The target was a bacterial toxin of the RelE/ParE family, part of a type II toxin-antitoxin system. The site addressed was a largely helical surface, bordered by a short loop and the N-terminal strand, on which hydrophobic side chains lay among acidic and basic ones.

Target sequence: MTSRVRFEDEADAEYRAAARWYEGRRTGLALEFFDAVDAAVRQIVDLPRAGAKVPRLPTSLPVRRIPVKRFPYHVVYLEESAAIRVLALAHDRRKPGYWKSRLP

The starting binder was a 119-residue nanobody (VHH): DVQLVESGGGLVQAGGSLRLSCAASGFTTGIYAEYWGRQAPGKGREWVSGIYEDLPDPAYASSVKGRFTISRDNAKNTLYLQMNNLKPEDTALYYCAKLTLNDDYRIYWGQGTQVTVSS

Folding the sequences together gives this model.
Amino acid sequence: MTSRVRFEDEADAEYRAAARWYEGRRTGLALEFFDAVDAAVRQIVDLPRAGAKVPRLPTSLPVRRIPVKRFPYHVVYLEESAAIRVLALAHDRRKPGYWKSRLP
Amino acid sequence: DVQLVESGGGLVQAGGSLRLSCAASGFTTGIYAEYWGRQAPGKGREWVSGIYEDLPDPAYASSVKGRFTISRDNAKNTLYLQMNNLKPEDTALYYCAKLTLNDDYRIYWGQGTQVTVSS
């Protein structure tokens, strides 16, 4: 069974905002960002346990994070039975765990 | 299933023009970005031009700006690339891609159409 990928609304907003910001820095930079995020998401789908566990959460909520290559972002995700839920596309300068209010 | 099918490539002399088409079908979720890329033999992928949902104007790589025009026909669900004043360095496999958001969050690729520009 192939897992589906779903971004929380806040994570979707973070992705769109980052893309717009990078394209404003240099024409075509958003595409490089898309490629890097797509590669990270593919890695998660192929190997959901590849990301480092986020500490100090209940064992029923095995949230993980994986870096977006070349960009100061991580994909923060939770593996569910039929889907990968992306909680955040988190900039490395954000407060660690700022996305925890998005947990079920 | 999602399909992207490019057409319109071929052999053309330098200074000539071609129009590429990318016919899309099977998309059930929102498309955030639509773009053309190219890959010359022995080189990495190069972004050429794109249309982004939340940017007002199409964007172009500096190497093609002023010569190439991207456009979309929503009724035909087709993305176009008008290529004018073609140069031998434009020789490449041209492919379209679409980035979905909302429920899917993937990049979909076509197989590409070959453009060869002779001196």

All structures and binding outcomes described here were predicted by computation, and none came from an assay. Residues are numbered sequentially along each chain, not by an antibody scheme. Each design was made by mutating the best binder so far, termed the template, and was compared with it.

Design 1 carried D103Y in CDR3, where the aspartate only grazed target strand residues R4, V5 and R6. The variant was expected to bind on a par with the template and was not retained. The tyrosine made the same marginal contacts, which suggested that its ring found little surface to cover.

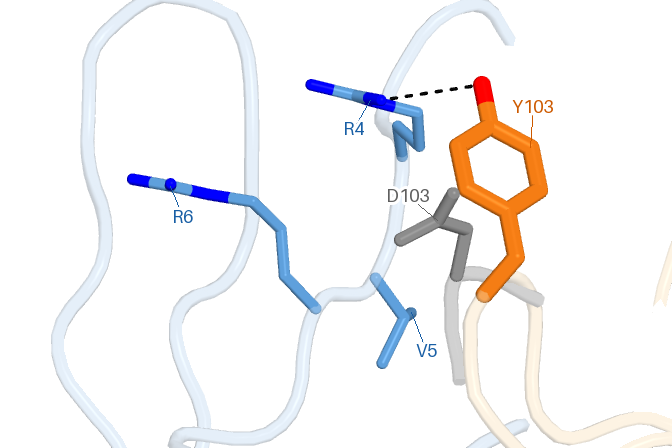
D103Y is shown beside target R4, V5 and R6, with the old side chain in gray, the new one in orange and target residues in blue. Dashes in these pictures mark polar contacts in a single prediction; the text follows the consensus of the predictions, so the two can differ.

Design 2 replaced the same peripheral aspartate with a branched aliphatic residue, D103I. In the model the mutation appeared neutral, and the template was kept. The isoleucine brushed target R4 and V5, while binder R106 came near the like-charged target R42. Position 103 seemed tolerant, probably because its side chain was so lightly engaged.

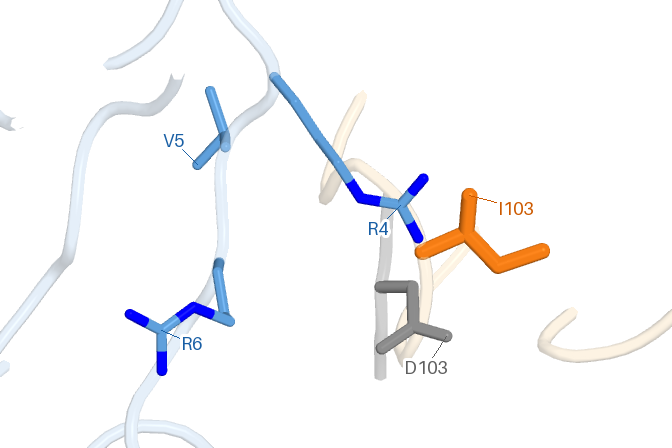
D103I is shown with target R4, V5 and R6.

Design 3 introduced Y105N in CDR3. The tyrosine had rested against target F7, D12 and Y15 and formed a hydrogen bond to D12. The result was a large loss of predicted affinity, and the mutation was dropped. The variant could not be placed reliably on the target. Asparagine can form hydrogen bonds, but it probably lacked the reach and surface of the aromatic ring.

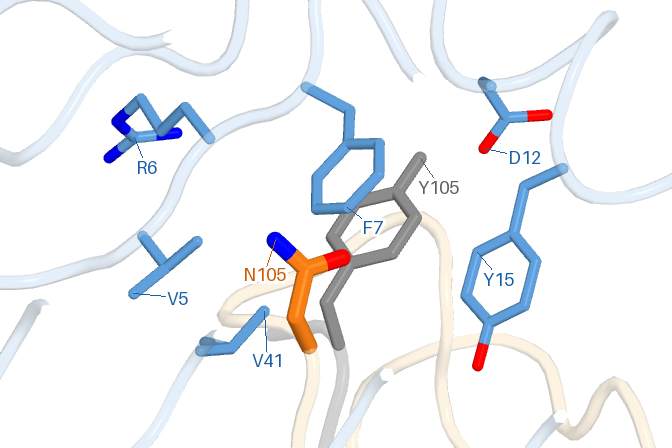
Y105N, laid onto the template's pose, is shown with target residues including F7, D12 and Y15.

Design 4 carried L101W, enlarging a CDR3 leucine that lay against target R16. Predicted binding deteriorated sharply, so the leucine stayed. No dependable bound arrangement emerged. One possible reason was that the rigid indole did not fit a space suited to a smaller aliphatic side chain.

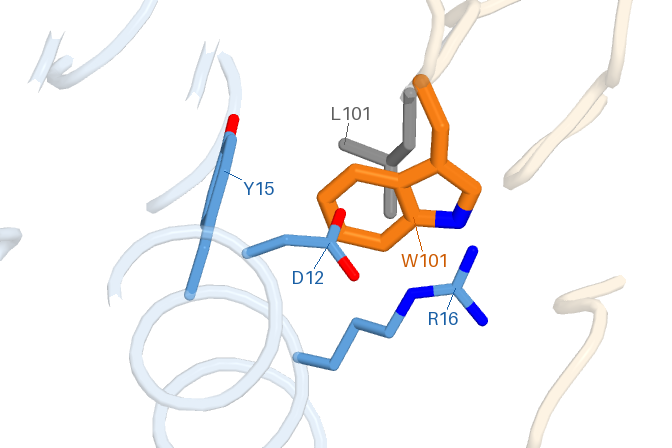
L101W is shown with target D12, Y15 and R16.

Design 5 combined two mutations, L55V/N102D. In the template, L55 of CDR2 contacted target E23, and N102 of CDR3 lay just within reach of target F7. The computed effect of the pair was to reduce binding, and neither was kept. The variant's contacts were uncertain. A shorter side chain at 55 or a new negative charge near the acidic target D12 could have been responsible, but the two were not separated.

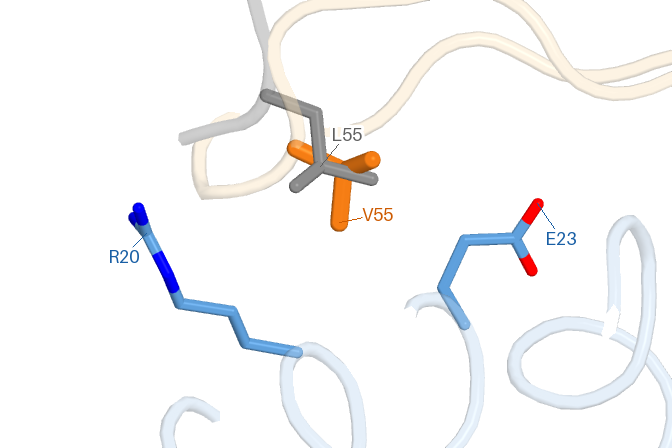
L55V is shown with target R20 and E23.

Design 6 changed adjacent CDR3 residues, D104T/Y105I. D104 had made only glancing contact with target V5, whereas Y105 engaged target F7, D12 and Y15. The variant was expected to bind far more weakly than the template and was set aside. Its position on the target was unresolved. Loss of the tyrosine was a plausible cause, given Y105N, although D104T may have contributed.

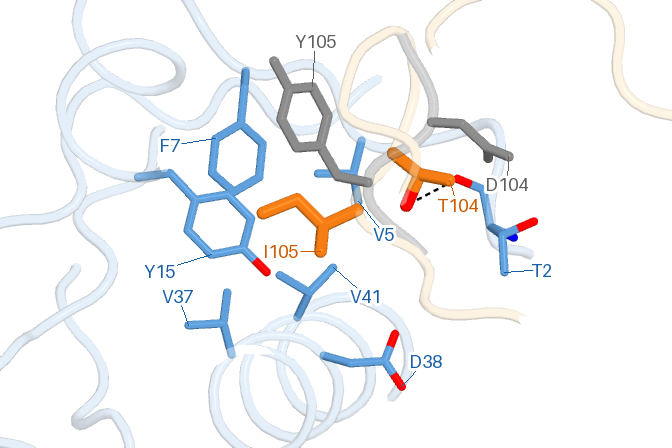
D104T/Y105I is shown with target residues including V5, F7, Y15 and D38.

Design 7 altered two tyrosines, Y32I/Y105F. Y32 in CDR1 had covered target R16, A19 and F34, and Y105 had both packed against the target and hydrogen-bonded to its D12. In the model the pair appeared to compromise binding, and the template stood. No reliable complex was obtained. The decline was smaller than in the designs with asparagine or isoleucine at 105, consistent with a benefit from the ring, but it could not be assigned to either mutation.

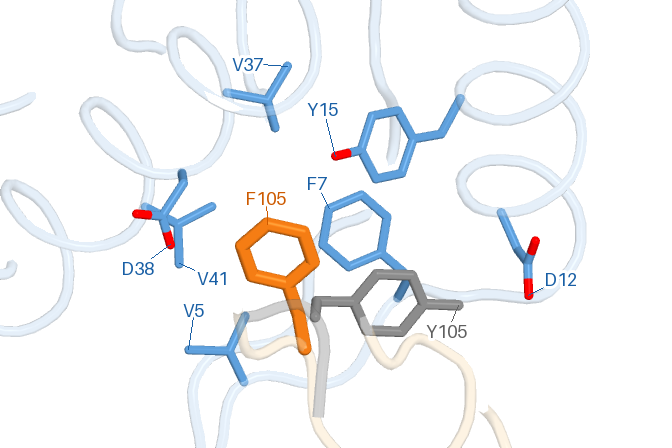
Y105F is shown with target residues including F7, D12, Y15 and D38.

Design 8 carried Y35K in CDR1, where the tyrosine had leaned on target L31. It gave a gain in predicted affinity and became the template. Binder K35 formed a salt bridge with target D35, and this charge pairing probably underlay the gain. CDR3 also shifted: binder N102 and Y105 made backbone-to-backbone hydrogen bonds with target F7 and V5, respectively. The Y105 side chain moved against target V5 and gave up its contacts with target D12 and Y15.

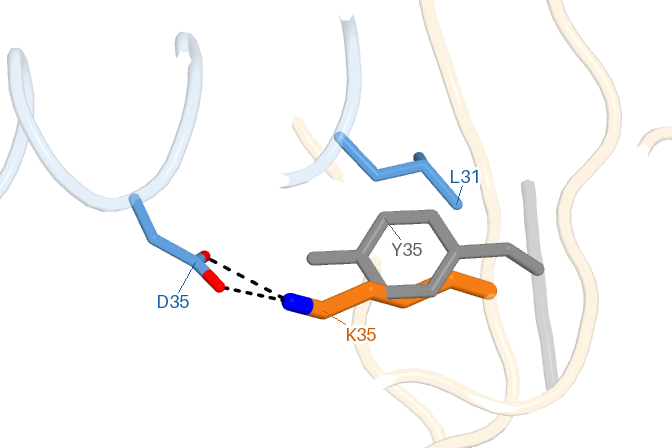
Y35K is shown with target L31 and D35.

Design 9 introduced D54Y in CDR2. In the new template, this aspartate formed salt bridges with target R16 and R20 and also packed against R20. Modelled binding deteriorated greatly, and the aspartate was retained. The variant had no well-defined placement. A neutral, bulky tyrosine presumably could not replace a carboxylate that paired with two arginines on the same helix.

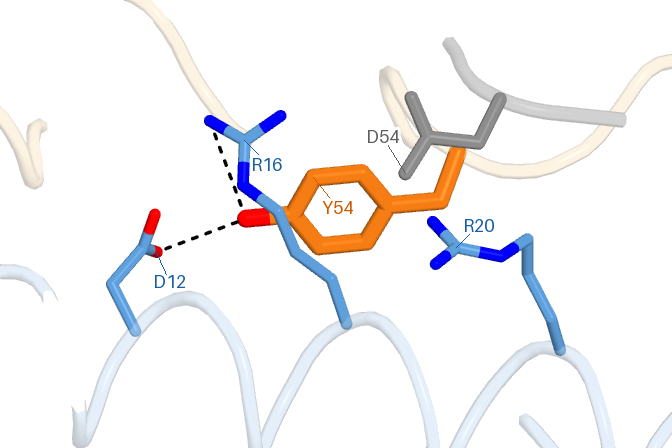
D54Y is shown with target D12, R16 and R20.

Design 10 carried L55I/D103W. Binder L55 had lain against target R20 and E23, and binder D103 against target R6. The computed effect was to improve binding, and both mutations entered the template. I55 kept the leucine's partners, while W103 only skimmed target V5 and R6. Binder Y105 regained its contacts with target D12 and Y15, but the two backbone hydrogen bonds to the target strand were lost, as was the salt bridge from binder D54 to target R16. These mixed changes did not clearly explain the gain, and neither mutation could be credited alone.

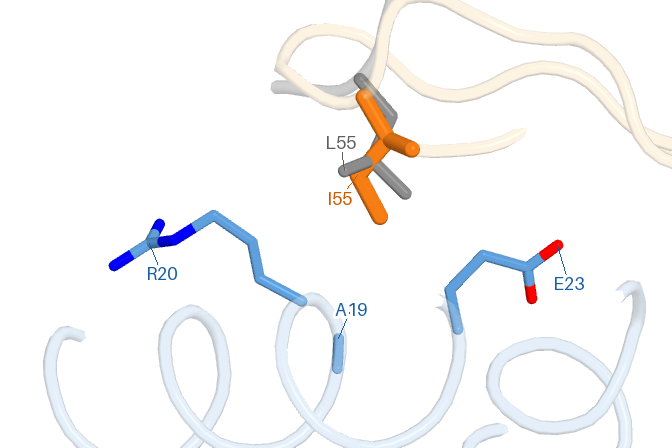
L55I is shown with target A19, R20 and E23.

Design 11 removed a CDR3 side chain with N102G. The asparagine had made only faint contact with target D12 and R16. The variant was expected to bind more strongly than the template and replaced it. The backbone of G102 hydrogen-bonded to the backbone of target F7 and to target D12. Binder Y32 and L99 gained packing against target Y15, and binder L101 against target D12, as Y105 released both of those residues. Glycine's small size and conformational freedom probably let the loop settle closer to the strand.

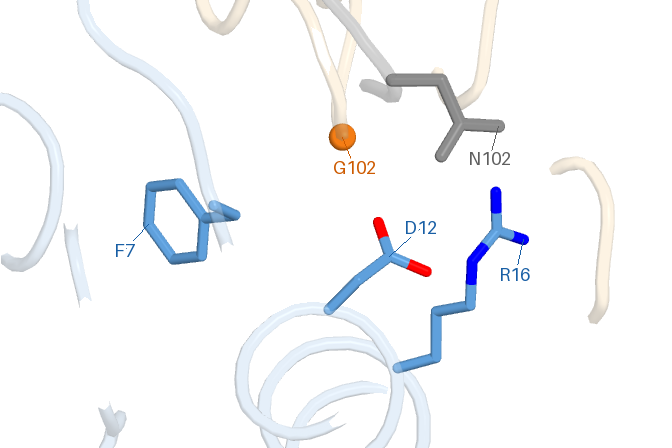
N102G is shown with target F7, D12 and R16.

Design 12 carried Y105W. The tyrosine now sat among target V5, F7, D38 and V41, with a hydrogen bond to D38 and a backbone hydrogen bond to V5. In the model the mutation appeared to compromise binding severely, and it was discarded. Tryptophan preserved the packing and the backbone bond and also reached target V37, but it lost the bond to D38. Elsewhere, binder Y52 left target E23 and bonded to the backbone of target L31, and binder I107 met target F34. The added bulk apparently did not make up for the lost polar contacts.

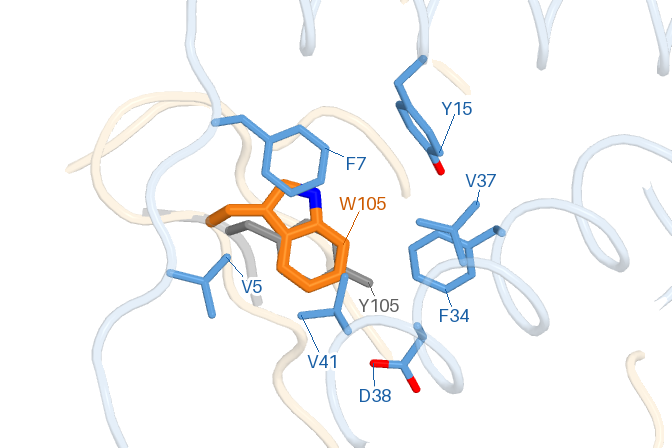
Y105W is shown with target residues including V5, F7, V37, D38 and V41.

Design 13 carried A59N/L101N. A59 in CDR2 had scarcely reached target E23, T27 and G28, whereas L101 was nestled among target F7, D12, Y15 and R16. The pair gave a large loss of predicted affinity and was not carried forward. N59 hydrogen-bonded to target E23 and contacted T27, but N101 kept only a slight contact with target R16. Binder G102 lost both hydrogen bonds, although W103 took over the one to target F7. Loss of the leucine's packing was a likely cause, but A59N may have shared in the effect.

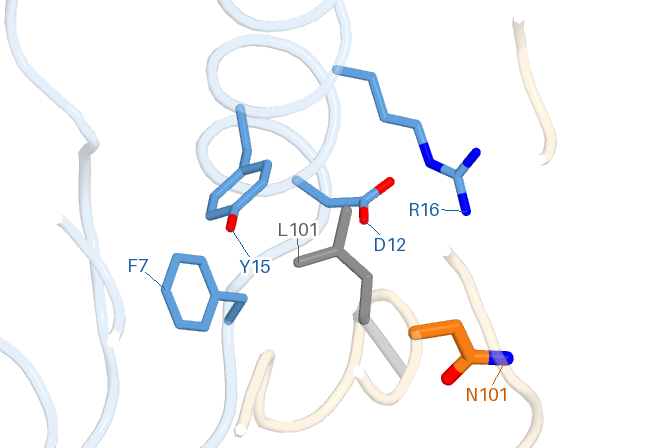
L101N is shown with target F7, D12, Y15 and R16.

Design 14 carried A59E, changing only the alanine at the fringe of target E23, T27 and G28. Predicted binding deteriorated steeply, and the template was unchanged. The model gave no trustworthy geometry for the complex. Glutamate may have been repelled by target E23, or may have been too large for the space beside the target loop.

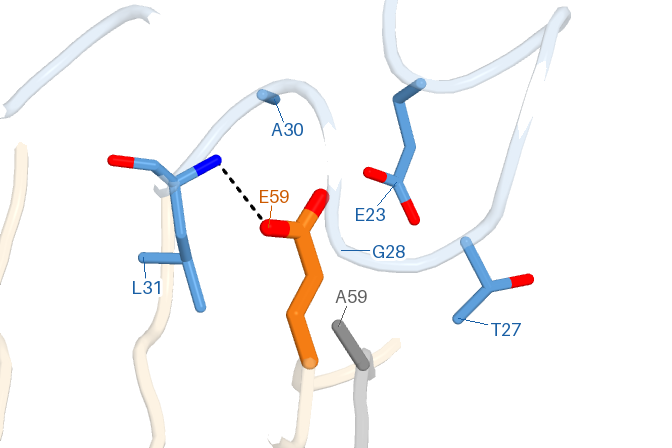
A59E is shown with target residues including E23, T27 and G28.

Design 15 introduced G102I at the glycine whose backbone bonded to target F7 and D12. Its computed effect was to reduce binding greatly, so glycine was kept. The isoleucine made no persistent contact with the target. Binder Y32 and L99 lost target Y15, and binder L101 lost target D12, while Y105 returned to both. This largely reversed the changes seen with N102G, suggesting that a β-branched residue prevented the loop's close approach.

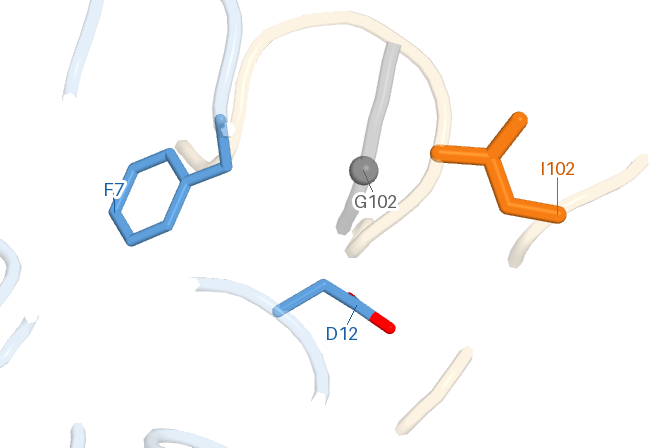
G102I is shown with target F7 and D12.

Design 16 carried A33V in CDR1, where the alanine abutted target F34. The variant was expected to bind about as well as the template and was not adopted. Valine kept the F34 contact, while binder L99 lost its packing against target Y15. The two extra methyl groups seemed to be accommodated without net benefit.

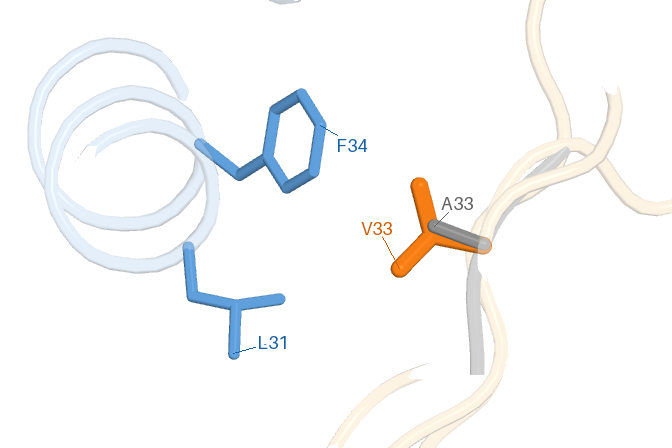
A33V is shown with target L31 and F34.

The best binder overall was design 11, which differed from the start by Y35K/L55I/N102G/D103W. It was predicted to bind far better than the starting nanobody, and its interface was modelled with confidence.

Final sequence: DVQLVESGGGLVQAGGSLRLSCAASGFTTGIYAEKWGRQAPGKGREWVSGIYEDIPDPAYASSVKGRFTISRDNAKNTLYLQMNNLKPEDTALYYCAKLTLGWDYRIYWGQGTQVTVSS

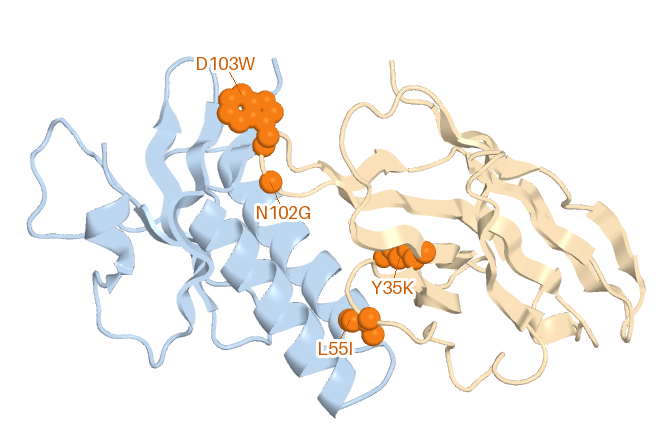
The whole final complex is shown with the target in pale blue, the binder in pale orange and the side chains that differ from the start as orange spheres.

Taken together, the predictions favored a binder that covered the target's hydrophobic residues and matched the charges around them. Binder Y32, A33, Y52 and L99 surrounded target F34, and framework W47 lay against target L31. A lysine at binder position 35 complemented target D35, while acidic residues at 53 and 54 paired with target R16 and, for 54, R20. Isoleucine at 55 packed along target R20 and E23, although its benefit was seen only together with tryptophan at the otherwise tolerant position 103.

In CDR3, the predictions favored a medium-sized aliphatic residue, leucine, at 101, glycine at 102 to bring the backbone against the target strand, and tyrosine at 105 to supply both a ring and a hydroxyl. They disfavored removing the charge at 54, placing glutamate at 59, putting a bulky branched side chain at 102, and replacing L101 or Y105 with either tryptophan or a small polar residue.